User: What chemical problem does this site on the Galdieria transcription factor Pcc1 pose for a nanobody?

Target: MESESSTWPCYEEHWVPFASPDLALVALKSIQADPELRPNQVKRILSVQDNSLHVQLYAKDERALRMALQSLQQMIYVVQTAITWFSTDYWKTAA

Starting nanobody: QVQLQESGGGLEQPGGSLRLSCATSGVIGYILAMGWYRQAPGKQRELVATFLLPVLEFYADFVEGRFTISRDNAKNTVYLQMNGLRPEDTAVYYCHAFVLGRRTGEPSEYWGQGTQVTVSS

Expert: The site is largely helical and rich in aliphatic and aromatic side chains, so a binder must cover an uneven, oily surface without crowding it. All structures and binding effects here are predicted from modelled interfaces, not measured. Numbering runs sequentially along each chain rather than by an antibody scheme. Each step makes substitutions in the parent, the best nanobody so far.

User: With proline 54 to glycine and glutamate 109 to histidine, the variant and parent bind about equally. True or false?

Expert: False; the variant is predicted to bind better and becomes the parent. In CDR2, Gly54 gives up proline's contacts with target Ser30 and Ala33. In CDR3, His109 meets target Trp85, where glutamate had no lasting partner. The pose shifts, and framework Tyr37 hydrogen-bonds to the backbone of target Trp91. Either loop flexibility or the new ring contact may help.

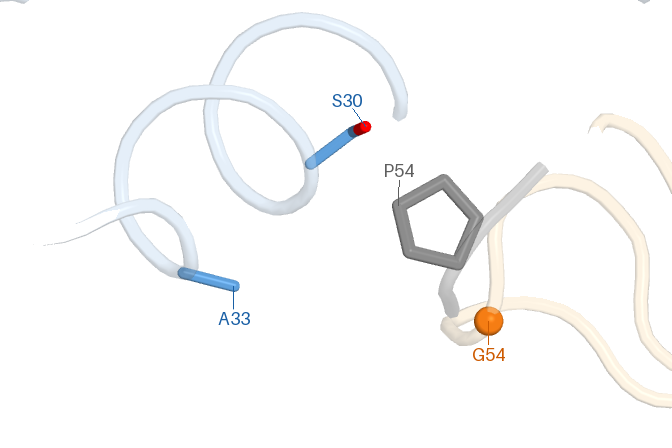
Proline 54 to glycine near target Ser30 and Ala33, with the old side chain gray, the new orange and target residues blue. The close-ups each come from a single predicted structure, whose polar contacts are dashed; a bond that most other predictions lack is treated as absent in the text.

User: What is the net effect of leucine 32 to isoleucine with phenylalanine 98 to serine?

Expert: A net loss in predicted binding, so the parent stays. In CDR1, Leu32 touches target Val78, Thr81 and Ala82, whereas isoleucine keeps only Ala82. In CDR3, Ser98 still meets target Trp85, but probably covers less of its ring.

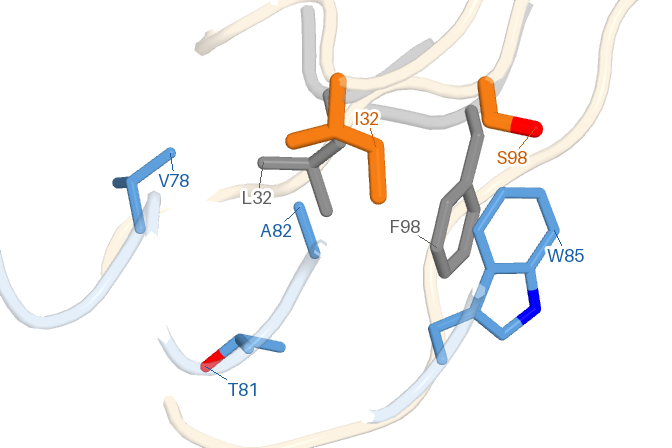
Leucine 32 to isoleucine and phenylalanine 98 to serine, with target Val78, Thr81, Ala82 and Trp85.

User: Are leucine 32 to phenylalanine and phenylalanine 58 to histidine tolerated without loss of affinity?

Expert: No, predicted affinity falls sharply. The parent's Leu32 lies against the target helix around Thr81, and its CDR2 Phe58 against target Phe86. A ring at 32 might crowd that helix, but the variant has no reliable pose to inspect.

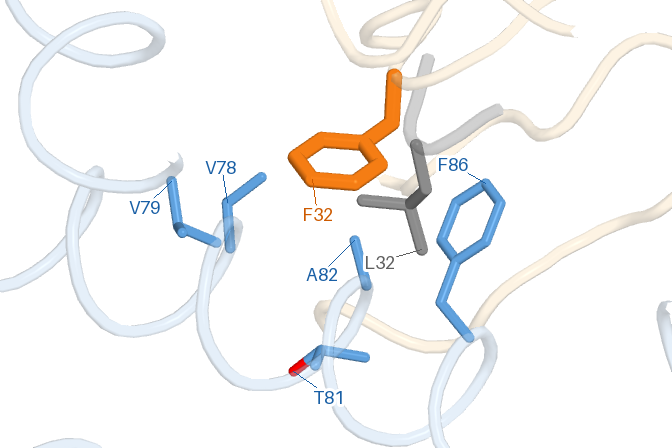
Leucine 32 to phenylalanine beside target Val78, Thr81 and Ala82.

User: Phenylalanine 98 to tyrosine with leucine 100 to phenylalanine makes a better binder. Agree or disagree?

Expert: Disagree; predicted binding is about equal, and the parent is retained. Tyr98 keeps the contact with target Trp85, and Phe100 those with target Tyr77 and Val78, although binder Gly105 loses its backbone hydrogen bond to that tyrosine. The larger side chains seem to fit without finding new partners.

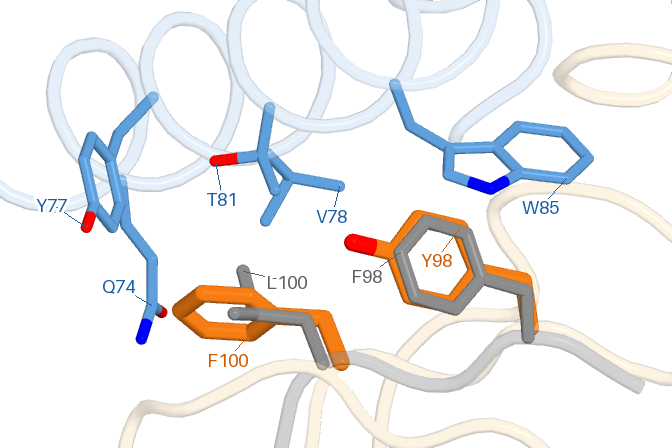
Phenylalanine 98 to tyrosine and leucine 100 to phenylalanine, with target Tyr77, Val78 and Trp85.

User: Is phenylalanine 58 to lysine with phenylalanine 98 to leucine harmful or helpful?

Expert: Helpful, by prediction, and both carry forward. Lys58 and Leu98 retain their respective target partners, Phe86 and Trp85; lysine's hydrocarbon stem can lie against a ring. Binder Val55 also gains target Val26, and binder Leu100 gains target Thr81, suggesting a closer fit.

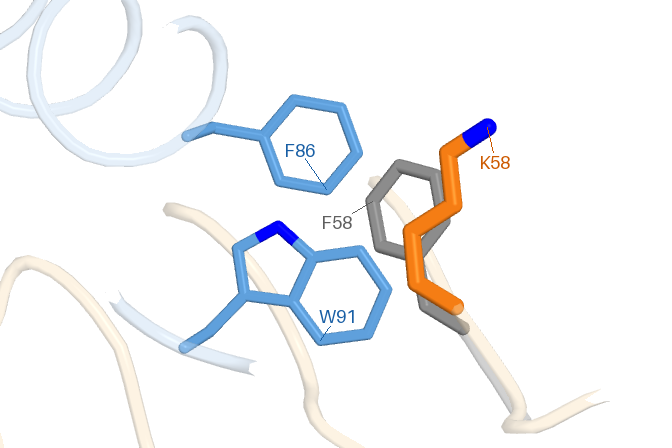
Phenylalanine 58 to lysine beside target Phe86 and Trp91.

User: Leucine 53 to glutamine with lysine 58 to tryptophan leaves binding about equal. True or false?

Expert: False; computed binding is far worse, with no dependable pose. The parent's Leu53, in CDR2, touches target Val79 and Ala82, whose side chains cannot hydrogen-bond to an amide. Tryptophan might also be too bulky beside target Phe86.

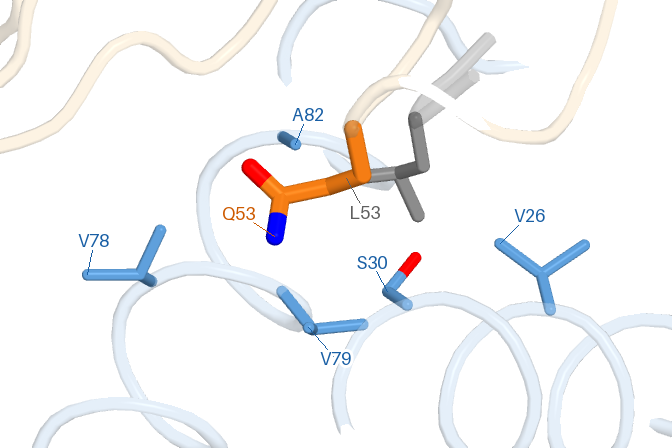
Leucine 53 to glutamine near target Val26, Val79 and Ala82.

User: What is the net effect of leucine 100 to alanine with glycine 105 to threonine?

Expert: A large predicted loss, and the variant cannot be placed with confidence. Alanine is probably too short to replace leucine across target Tyr77, Val78 and Thr81. Binder Gly105 only grazes that tyrosine, but threonine could restrict the loop's shape.

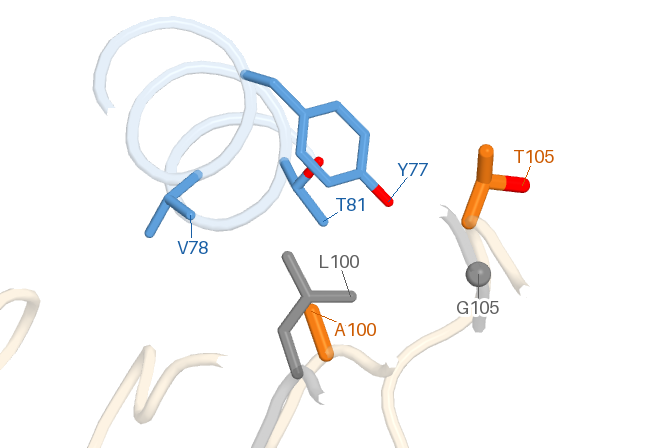
Leucine 100 to alanine and glycine 105 to threonine, with target Tyr77, Val78 and Thr81.

User: Are leucine 56 to arginine and leucine 100 to isoleucine tolerated?

Expert: No, much of the predicted affinity is lost, and the pose is uncertain. Arginine puts charge where binder Leu56 meets nonpolar target Val26. Isoleucine branches nearer the backbone than leucine and may fit target Tyr77, Val78 and Thr81 less well.

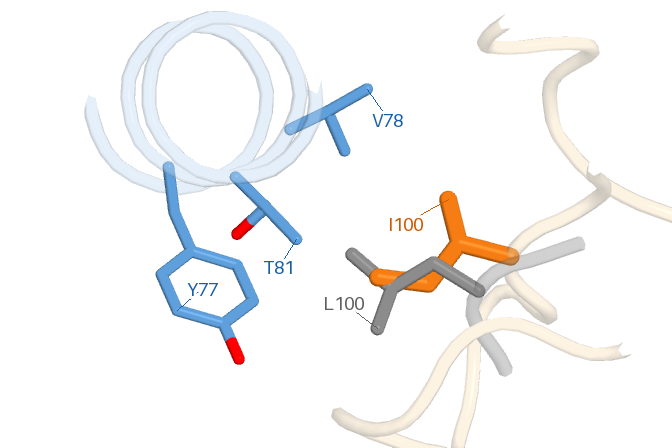
Leucine 100 to isoleucine beside target Tyr77, Val78 and Thr81.

User: Tyrosine 30 to glutamine with leucine 53 to isoleucine improves on the parent. Agree or disagree?

Expert: Disagree; modelled binding is much weaker. The parent's Tyr30, in CDR1, covers target Gln74 and Val78, and its Leu53 covers target Val79 and Ala82. Losing the ring or moving the branch could disturb this packing, though no trustworthy pose shows it.

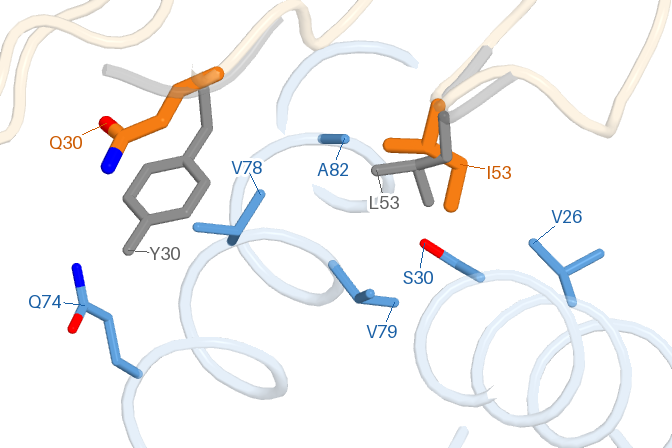
Tyrosine 30 to glutamine and leucine 53 to isoleucine, with target Gln74, Val78, Val79 and Ala82.

User: Is leucine 100 to tyrosine with threonine 104 to glutamine harmful or helpful?

Expert: Very harmful, by prediction. Tyr100 keeps target Tyr77 but loses Val78 and Thr81, while binder position 104 has no stable contact before or after. Since phenylalanine at 100 is tolerated in an earlier step, the hydroxyl is a likelier problem than the ring, though Gln104 could act indirectly.

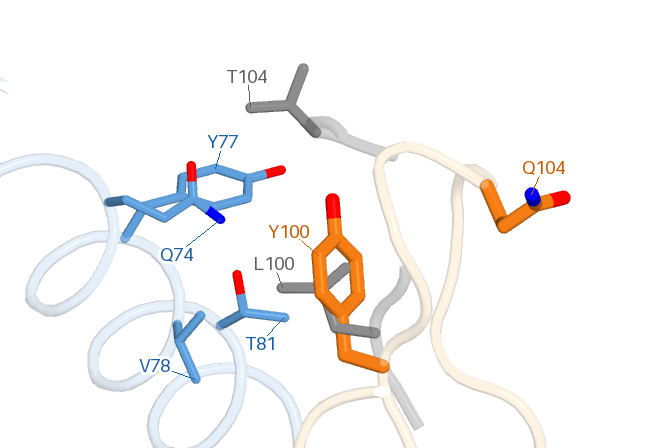
Leucine 100 to tyrosine and threonine 104 to glutamine, with target Tyr77, Val78 and Thr81.

User: Alanine 33 to leucine with valine 55 to isoleucine leaves binding about equal. True or false?

Expert: False; predicted binding improves, giving a new parent. Binder Ala33 touches only target Trp85, whereas leucine also reaches Phe86 and Trp91, plausibly filling space among the rings. Ile55 keeps valine's target partners, Val26 and Lys29. Binder Leu52 gains target Val26 and Ile83, and binder Tyr30 trades target Gln74 for Met75.

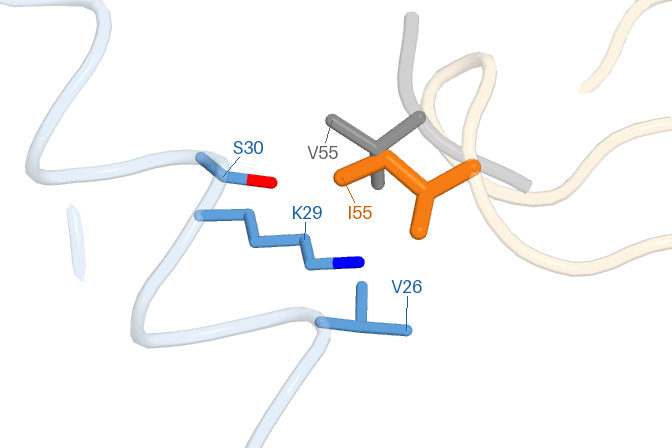
Valine 55 to isoleucine beside target Val26, Lys29 and Ser30.

User: What is the net effect of isoleucine 55 to proline with lysine 58 to arginine?

Expert: A large loss in computed binding. Pro55 only brushes target Val26 and Lys29. Arg58 still lies against target Phe86 and Trp91, but lacks the hydrogen bond that lysine makes to the Phe86 backbone in this parent. Either loss could matter.

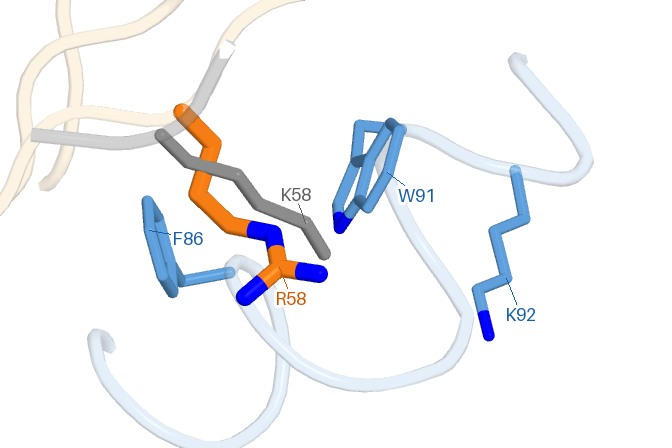
Lysine 58 to arginine near target Phe86, Trp91 and Lys92.

User: Are tyrosine 30 to phenylalanine and leucine 98 to isoleucine tolerated?

Expert: No, expected affinity drops steeply, and no convincing pose emerges. The parent's Tyr30 touches target Met75 and Val78, and its Leu98 touches target Trp85. These contacts do not explain why such conservative substitutions cost so much.

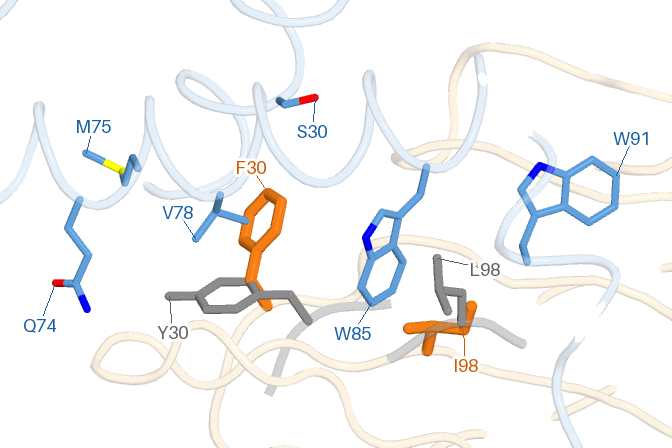
Tyrosine 30 to phenylalanine and leucine 98 to isoleucine, with target Met75, Val78 and Trp85.

User: Leucine 56 to isoleucine with leucine 100 to alanine makes a better binder. Agree or disagree?

Expert: Disagree; it is predicted to bind far worse. Ile56 preserves contact with target Val26 and Phe86, but Ala100 loses target Tyr77 and Val78, and binder Tyr30 loses target Met75. Shortening position 100 looks the likelier cause.

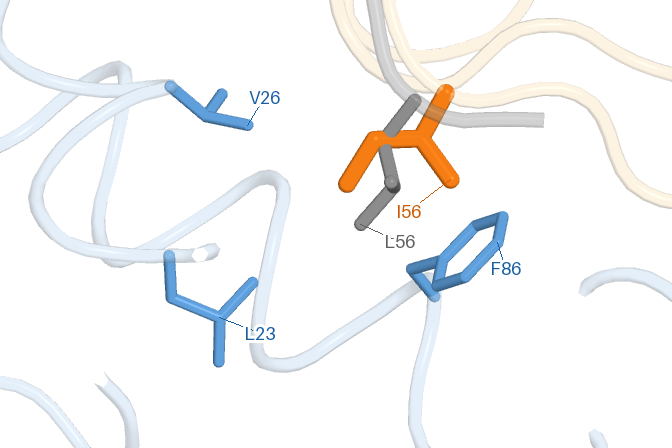
Leucine 56 to isoleucine near target Leu23, Val26 and Phe86.

User: Is threonine 50 to isoleucine with leucine 98 to phenylalanine harmful or helpful?

Expert: Strongly harmful to modelled binding. In CDR2, position 50 switches from target Phe86 to Trp91. Phe98 keeps target Trp85, but binder Leu33 loses it, and binder Tyr37 loses its packing with target Trp91. The added bulk may displace these neighbours.

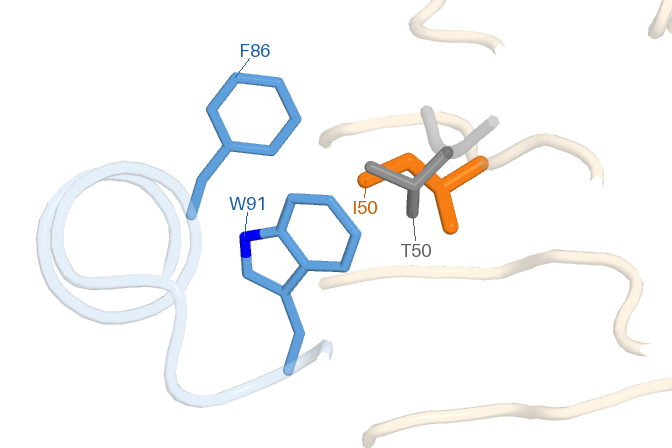
Threonine 50 to isoleucine beside target Phe86 and Trp91.

User: Leucine 100 to methionine with glycine 105 to leucine leaves binding about equal. True or false?

Expert: False; the variant is predicted to bind better and becomes the parent. Flexible Met100 keeps target Tyr77 and Val78 and adds Thr81. Leu105 rests on target Gln74 and Tyr77, where glycine scarcely reaches the tyrosine. Binder Tyr30 gains a hydrogen bond to target Gln74, while binder Tyr37 loses its bond to target Trp91. Broader coverage of the helix may explain the gain.

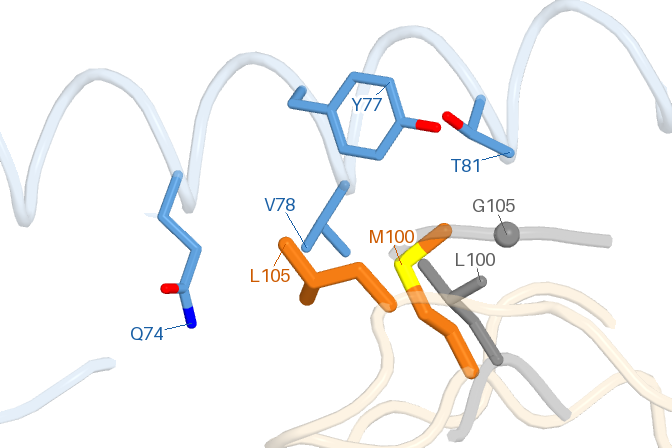
Leucine 100 to methionine and glycine 105 to leucine, with target Gln74, Tyr77, Val78 and Thr81.

User: What is the net effect of leucine 52 to isoleucine with lysine 58 to asparagine?

Expert: A large predicted loss, so the parent stays. Binder Leu52 spans target Val26, Ala82, Ile83 and Phe86, but isoleucine keeps only Phe86. Asn58 touches target Phe86 and Trp91 without lysine's hydrogen bond to the backbone. Both replacements may lack the necessary reach.

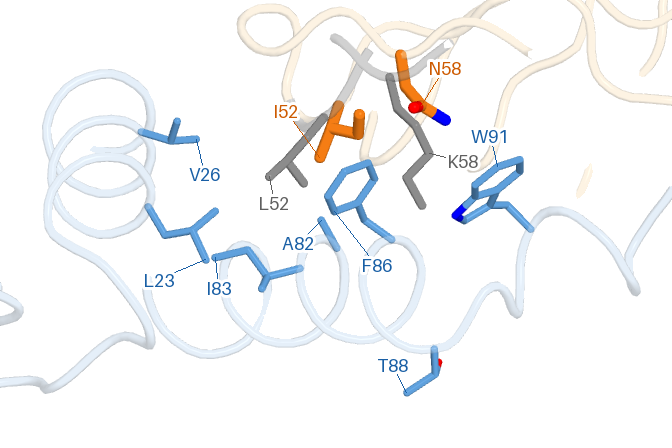
Leucine 52 to isoleucine and lysine 58 to asparagine, with target Val26, Ala82, Ile83 and Phe86.

User: Which design is best overall?

Expert: The one carrying Leu33, Gly54, Ile55, Lys58, Leu98, Met100, Leu105 and His109. It is predicted to bind far better than the start, with a confidently modelled interface.

Final nanobody: QVQLQESGGGLEQPGGSLRLSCATSGVIGYILLMGWYRQAPGKQRELVATFLLGILEKYADFVEGRFTISRDNAKNTVYLQMNGLRPEDTAVYYCHALVMGRRTLEPSHYWGQGTQVTVSS

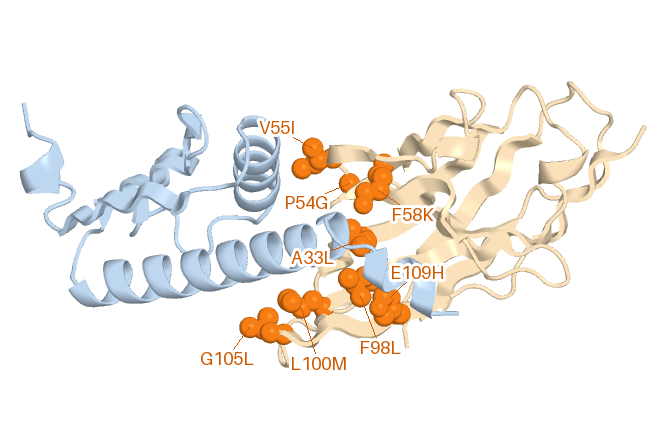
The final complex, with the target pale blue, the binder pale orange and side chains that differ from the start as orange spheres.

User: What does this target want from a binder?

Expert: The predictions favor closely fitted, mostly aliphatic side chains over three patches. On the target helix from Gln74 to Ala82, they favor binder Tyr30 for packing and a hydrogen bond, with Leu32, Met100 and Leu105 for coverage. Around target Val26 and the neighbouring helix, they favor binder leucines at 52, 53 and 56, plus Ile55. At target Trp85, Phe86, Tyr90 and Trp91, they favor binder Leu33, Leu98 and His109 against the rings, with Lys58 bonding to the backbone.

They disfavor alanine or tyrosine at binder position 100, polar replacements at 53, 56 and 98, proline at 55, and extra bulk at 50 and 98 together. Every step that turns an interface leucine into isoleucine also fares worse. Because the substitutions come in pairs, individual effects remain inferences, but the predictions favor matching reach and branching as well as hydrophobicity.